Engineer: A lone tyrosine stands out at this site on the aldolase from Skermanella, beside a patch of leucines ringed by charged side chains. The starting design is a 70-residue minibinder with two helices.

Target sequence: MPASYDRSTIPAPEAACPFEATEGYVVARRNLLIGLWAGRRLGLSGTELETYAREIVAADRDEPGHEDVLRKLRADFKEAGCPISEPELSAQVVSCHAEASRQCAATD

Starting binder: SAAALAAELEEIREMLHRLGESLLEEMVDEYERKHGLEEERLEVFRRMERQWGRFIEETIERMIAEAAAQ

What holds them together?

Analyst: Every structure and outcome here is computed, and none is measured. The binder's Ile12, Met15, Leu16, Leu19, Trp52 and Phe55 cover the target's Leu32, Leu33, Leu36 and Leu49, while its Met27 rests against that tyrosine, Tyr25. At the rim, binder Glu8, Arg18 and Glu26 pair with target Arg40, Glu50 and Arg61. Each variant is compared with the reference, the best design so far.

Engineer: Would you expect Q51S+I56V to loosen the binder's hold on the target?

Analyst: No, the predicted hold tightens, and this becomes the reference. In the binder's second helix, Gln51 lies against target Thr107, whereas Ser51 forms a hydrogen bond with target Arg29 in a shifted pose. Binder position 56 has no steady contact with either side chain. A short hydroxyl group may suit the space beside the arginine, though the substitutions are not tested separately.

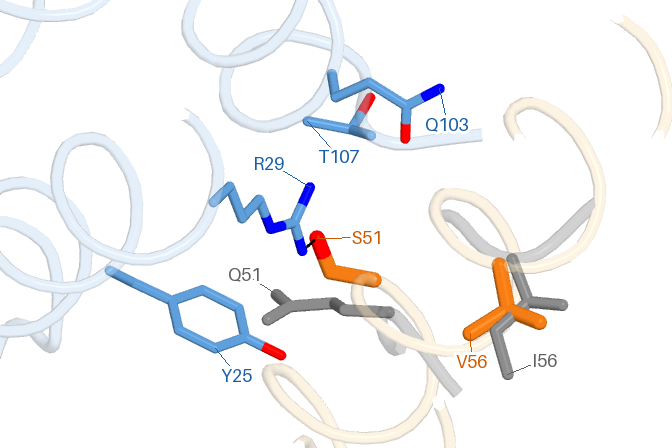
Q51S+I56V near target Tyr25, Arg29, Gln103 and Thr107, with old side chains in gray, new ones in orange and target residues in blue. Here and below, any dashes link polar atoms that lie close in one sampled model; the text counts only contacts that most of the models share.

Engineer: Explain how E40M+S51P+E58D changes binding.

Analyst: It erodes predicted binding. Binder Pro51 touches target Glu20 and gives up the hydrogen bond to Arg29, and proline may also strain the helix. The binder's Asp58 keeps the contacts of Glu58, including an unfavorable approach to target Glu99, while loop position 40 stays off the interface. Proline is the likeliest cause.

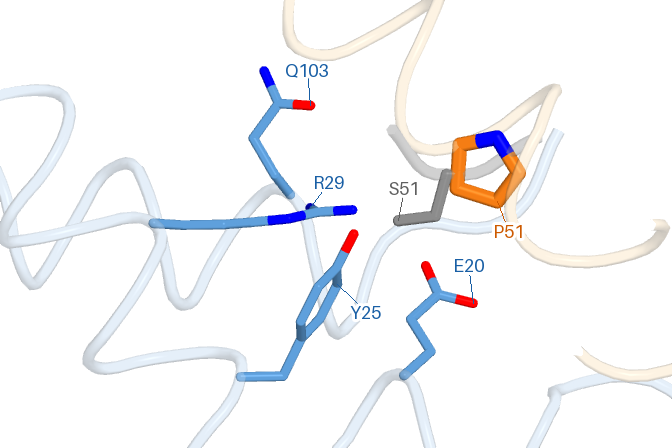
S51P with target Glu20, Tyr25, Arg29 and Gln103.

Engineer: Were the binder to carry E40N+E49K+T59A, how would it fare?

Analyst: Likely on par with the reference, which stays. Binder positions 40 and 49 make no steady contact before or after. Its Thr59 only grazes target Leu33 and Leu36, and Ala59 still grazes Leu33, so there seems little to lose.

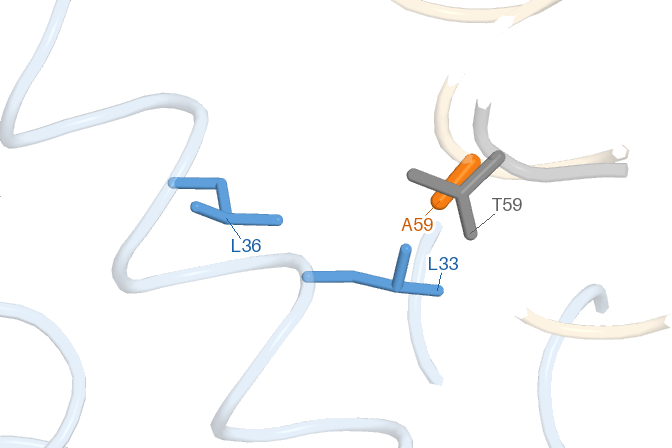
T59A beside target Leu33 and Leu36.

Engineer: Would M15A+M63I weaken the hold?

Analyst: No, the modelled hold is about the same, and neither substitution is kept. Binder Met15, in the first helix, reaches target Leu36, Leu49 and Glu50, but alanine reaches only Glu50. The binder's Ile63 rests against target Arg40 as Met63 does. The pose shifts and binder Thr59 settles onto target Leu33, which may offset the lost nonpolar contact.

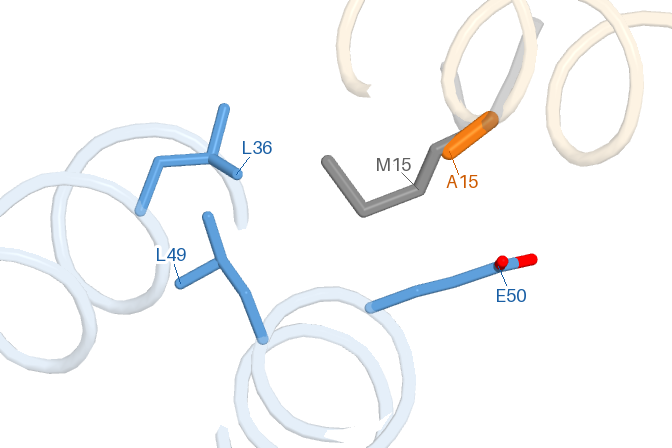
M15A with target Leu36, Leu49 and Glu50.

Engineer: What does E26L+Y31L+E58K do to binding?

Analyst: It lowers predicted binding. All the substituted positions lose steady contact as the pose moves. Binder Glu26 gives up its salt bridge to target Arg61, Tyr31 its contact with target Pro18, and Glu58 its hydrogen bond to target Gln103. Lysine at 58 might be expected to pair with the target's Glu99, but it does not. The losses cannot be ranked.

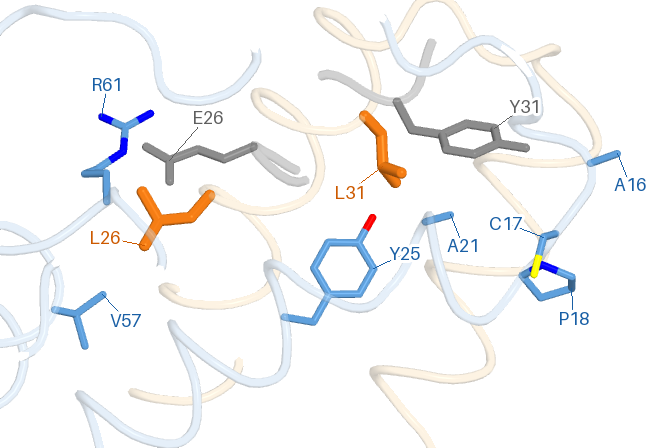
Y31L and E26L near target Pro18, Tyr25, Val57 and Arg61.

Engineer: How would a binder with R47Y+E66R compare?

Analyst: Probably level with the reference, so it is not carried forward. Binder Arg47 leans against target Pro18, whereas Tyr47 finds no steady partner in a shifted pose. Binder position 66 is out of contact either way. The arginine's peripheral contact appears dispensable.

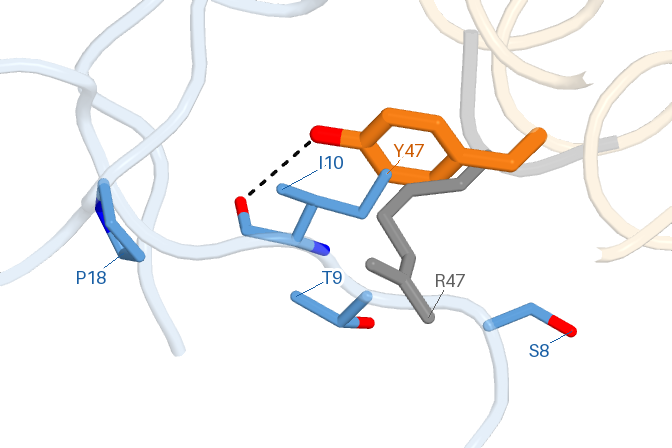
R47Y near target Ser8, Thr9, Ile10 and Pro18.

Engineer: Would you expect L23H+Y31S+R62K to loosen the grip?

Analyst: Yes, the predicted grip is far looser. Binder Leu23 sits against target Ala28 and Val57, a nonpolar spot that may suit histidine poorly, and His23 keeps only Ala28. The binder's Ser31 loses target Pro18, and its Lys62 merely brushes target Ser95, where Arg62 lies along Glu99. The pose moves, and binder Glu26 parts from target Arg61. Any of the substitutions could contribute.

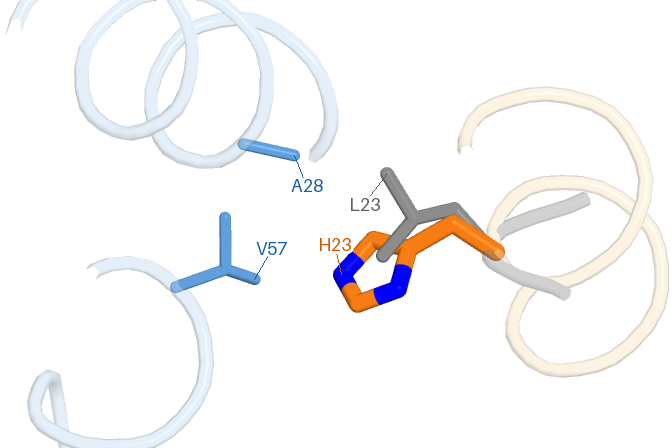
L23H beside target Ala28 and Val57.

Engineer: Briefly, how does F55A+E58I affect binding?

Analyst: Computed binding falls. Binder Phe55 spans target Arg29, Leu32, Leu33 and Gln103, but alanine reaches neither leucine. The binder's Ile58 cannot form the hydrogen bond that Glu58 makes with target Gln103. Binder Met15 and Leu16 also lose leucine contacts, so a less well filled core is a plausible explanation.

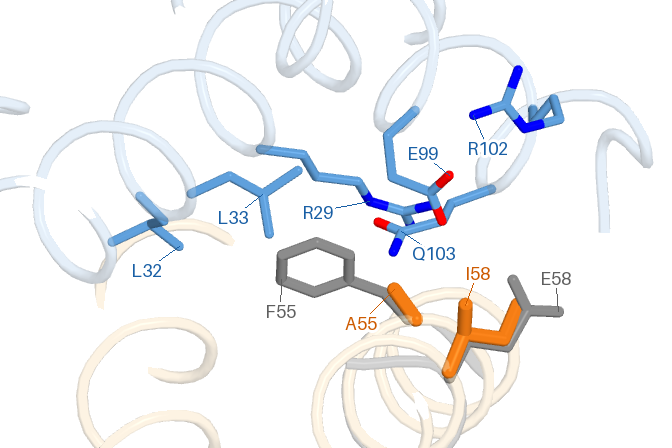
F55A+E58I with target Arg29, Leu32, Leu33, Glu99, Arg102 and Gln103.

Engineer: Were the binder to carry L16M+S22E, how would it do?

Analyst: Likely far better, and it becomes the reference. Both positions lie in the binder's first helix. Leu16 touches target Leu32, and the longer, flexible Met16 reaches Leu36 too. Binder Ser22 hardly meets target Arg54 in the outgoing reference, whereas Glu22 forms a salt bridge with it. Binder Thr59 and Met63 also close onto the target's leucines, although Phe55 leaves Leu32. Fuller nonpolar contact and charge pairing may both help.

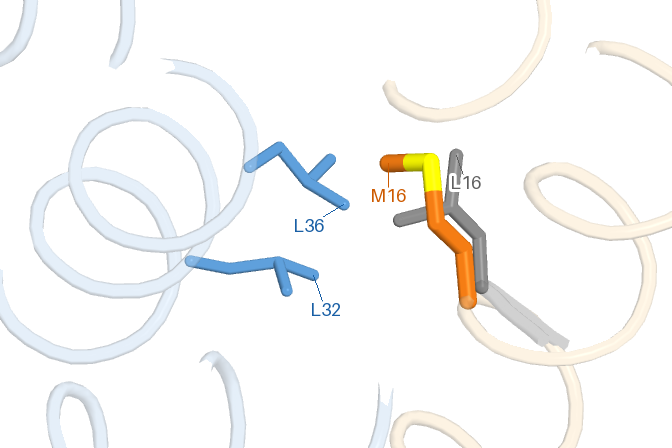
L16M with target Leu32 and Leu36.

Engineer: Would L23K+F55V loosen the hold?

Analyst: Yes, it is predicted to loosen greatly. Binder Leu23 now only skims target Ala28, and Lys23 has no steady contact. The binder's Val55 keeps target Arg29 and Gln103 but misses Leu33. In the shifted pose, binder Met15 and Met16 both leave target Leu36. A charge near nonpolar surface and a smaller core residue could each be responsible.

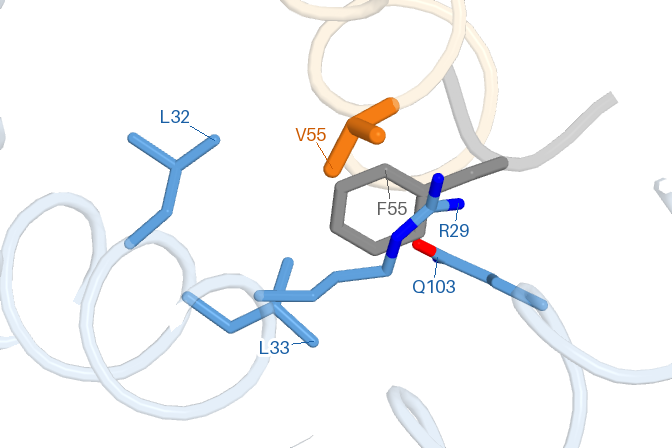
F55V with target Arg29, Leu32, Leu33 and Gln103.

Engineer: Explain how F55H+R62K changes binding.

Analyst: It sharply erodes predicted binding. Binder His55 keeps target Leu33 and forms hydrogen bonds with Arg29 and Gln103, so its contacts alone do not explain the drop. Burying a polar ring may cost more than those bonds return. Meanwhile the pose shifts, and binder Lys62 only grazes target Glu99, losing the salt bridge that Arg62 makes in this reference.

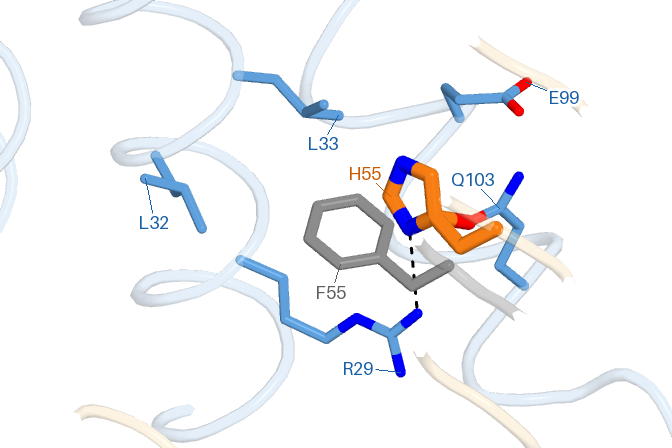
F55H with target Arg29, Leu32, Leu33, Glu99 and Gln103.

Engineer: How would the binder fare with R18L+E22Q?

Analyst: Likely worse than the reference. Binder Leu18 loses the salt bridge between Arg18 and target Glu50. The binder's Gln22 still forms a hydrogen bond with target Arg54, but lacks the glutamate's charge. This suggests that the charged pair on the target favors opposite charges across from it, without showing which bridge matters more.

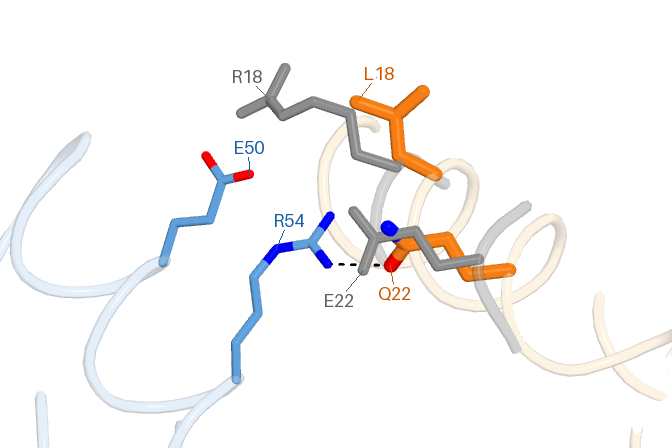
R18L+E22Q opposite target Glu50 and Arg54.

Engineer: Would you expect R18N+F55Y to weaken the hold?

Analyst: Yes, the modelled hold weakens. Binder Asn18 is short and neutral, and scarcely reaches target Glu50. The binder's Tyr55 keeps target Leu33 and Gln103 but trades Arg29 for Glu99. As the pose moves, binder Ile12 leaves target Leu36 and Leu49, and Met16 leaves Leu32. The added hydroxyl may displace the binder, or the lost salt bridge may account for the decline.

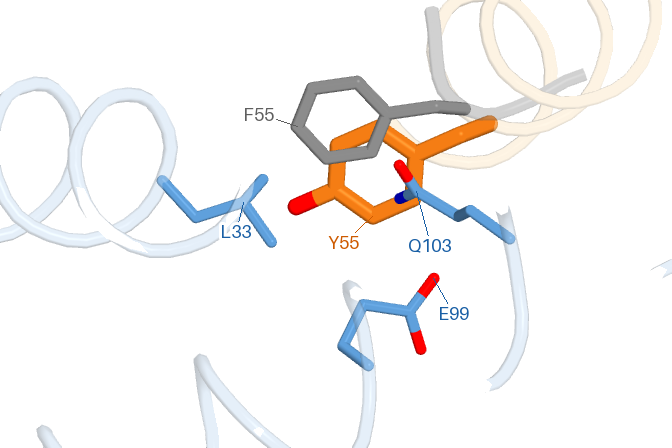
F55Y with target Leu33, Glu99 and Gln103, the old binder laid onto the new pose.

Engineer: What does L42R+E58R+A68E do to binding?

Analyst: It boosts predicted binding and becomes the reference. Binder Glu58 sits near the like-charged target Glu99, whereas Arg58 forms a salt bridge with it and still lies against Gln103, though without the hydrogen bond. That seems to outweigh having binder Arg58 and Arg62 near target Arg102. Binder positions 42 and 68 make no steady contact, so Arg58 is the probable source, though it is not isolated. Positive charge may not be enough, since the earlier lysine makes no bridge.

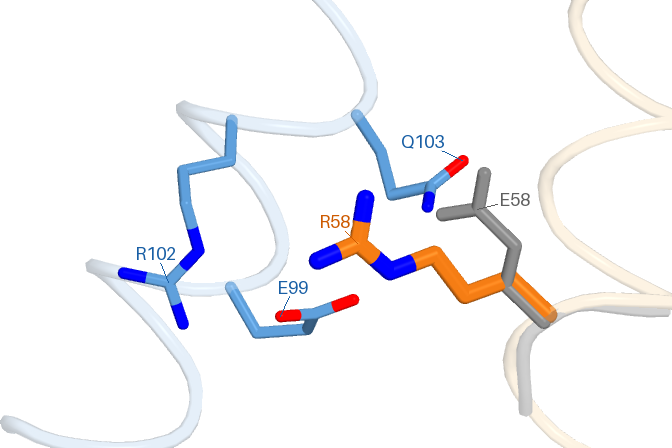
E58R with target Glu99, Arg102 and Gln103.

Engineer: Were the binder to carry E11Y+L23A+L24T, how would it compare?

Analyst: Likely far worse. In the reference, binder Glu11 brushes target Gly46, Leu23 skims Ala28 and Val57, and Leu24 rests against Tyr25. The variant has no reliable predicted placement, so its contacts cannot be read. Shrinking both leucines may remove nonpolar support near the target's tyrosine.

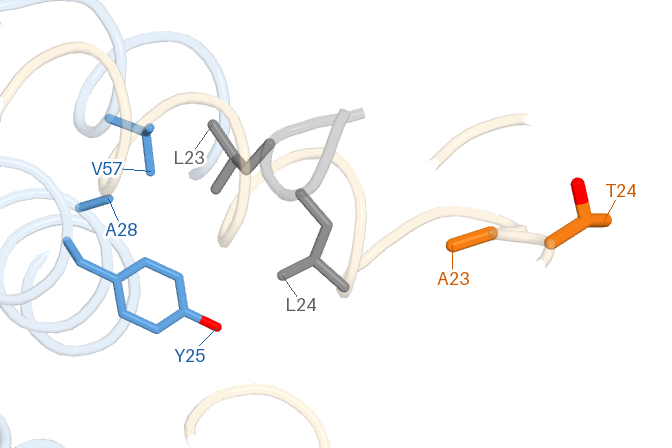
L24T and L23A near target Tyr25, Ala28 and Val57, the variant laid onto the earlier design's pose.

Engineer: Would L19P+F55L loosen the hold?

Analyst: Yes, the predicted hold is far weaker, and again the binder's position is too uncertain to interpret. In the reference, binder Leu19 meets target Leu32 and Arg54, while Phe55 meets Arg29, Leu33 and Gln103. Proline probably disrupts the first helix, so this says little about leucine at 55 alone.

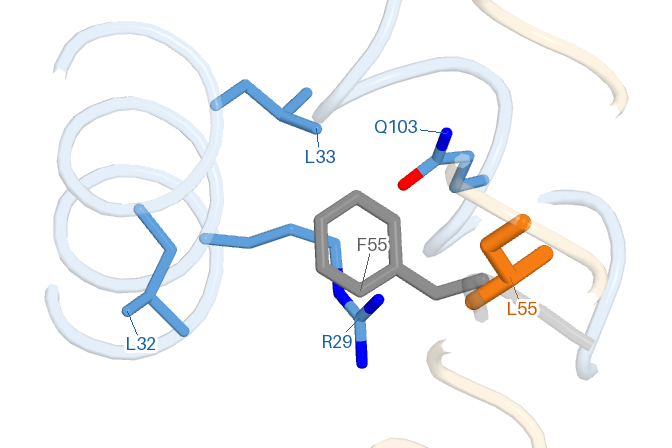
F55L with target Arg29, Leu32, Leu33 and Gln103.

Engineer: Which design comes out best overall?

Analyst: The one carrying L16M+S22E+L42R+Q51S+I56V+E58R+A68E. Its predicted binding is far better than the starting design's, and its interface is modelled with confidence.

Final binder: SAAALAAELEEIREMMHRLGEELLEEMVDEYERKHGLEEERREVFRRMERSWGRFVERTIERMIAEAEAQ

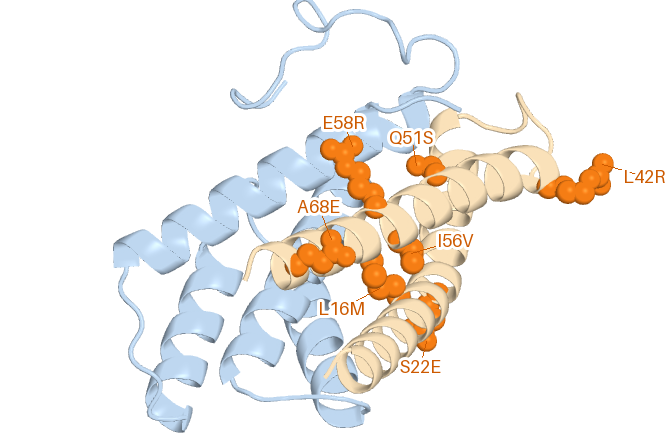
The whole final complex, with the target in pale blue, the binder in pale orange and side chains that differ from the start as orange spheres.

Engineer: So what does this target want from a binder?

Analyst: The predictions favor nonpolar cover for the target's Leu32, Leu33 and Leu36, chiefly from binder Ile12, Met16, Leu19, Trp52 and Phe55, with Leu24 and Met27 against target Tyr25. Around that core they favor matched charges: binder Arg18 opposite target Glu50, Glu22 opposite Arg54, and Arg58 and Arg62 opposite Glu99. A small hydrogen-bonding residue at binder position 51 appears to suit target Arg29, while positions 15, 47 and 59 look more tolerant.

The predictions disfavor proline within the helices and neutral replacements for the paired charges. Every variant that replaces binder Leu23 or Phe55 also fares worse, always alongside other substitutions, so keeping leucine and phenylalanine there is the choice the predictions support.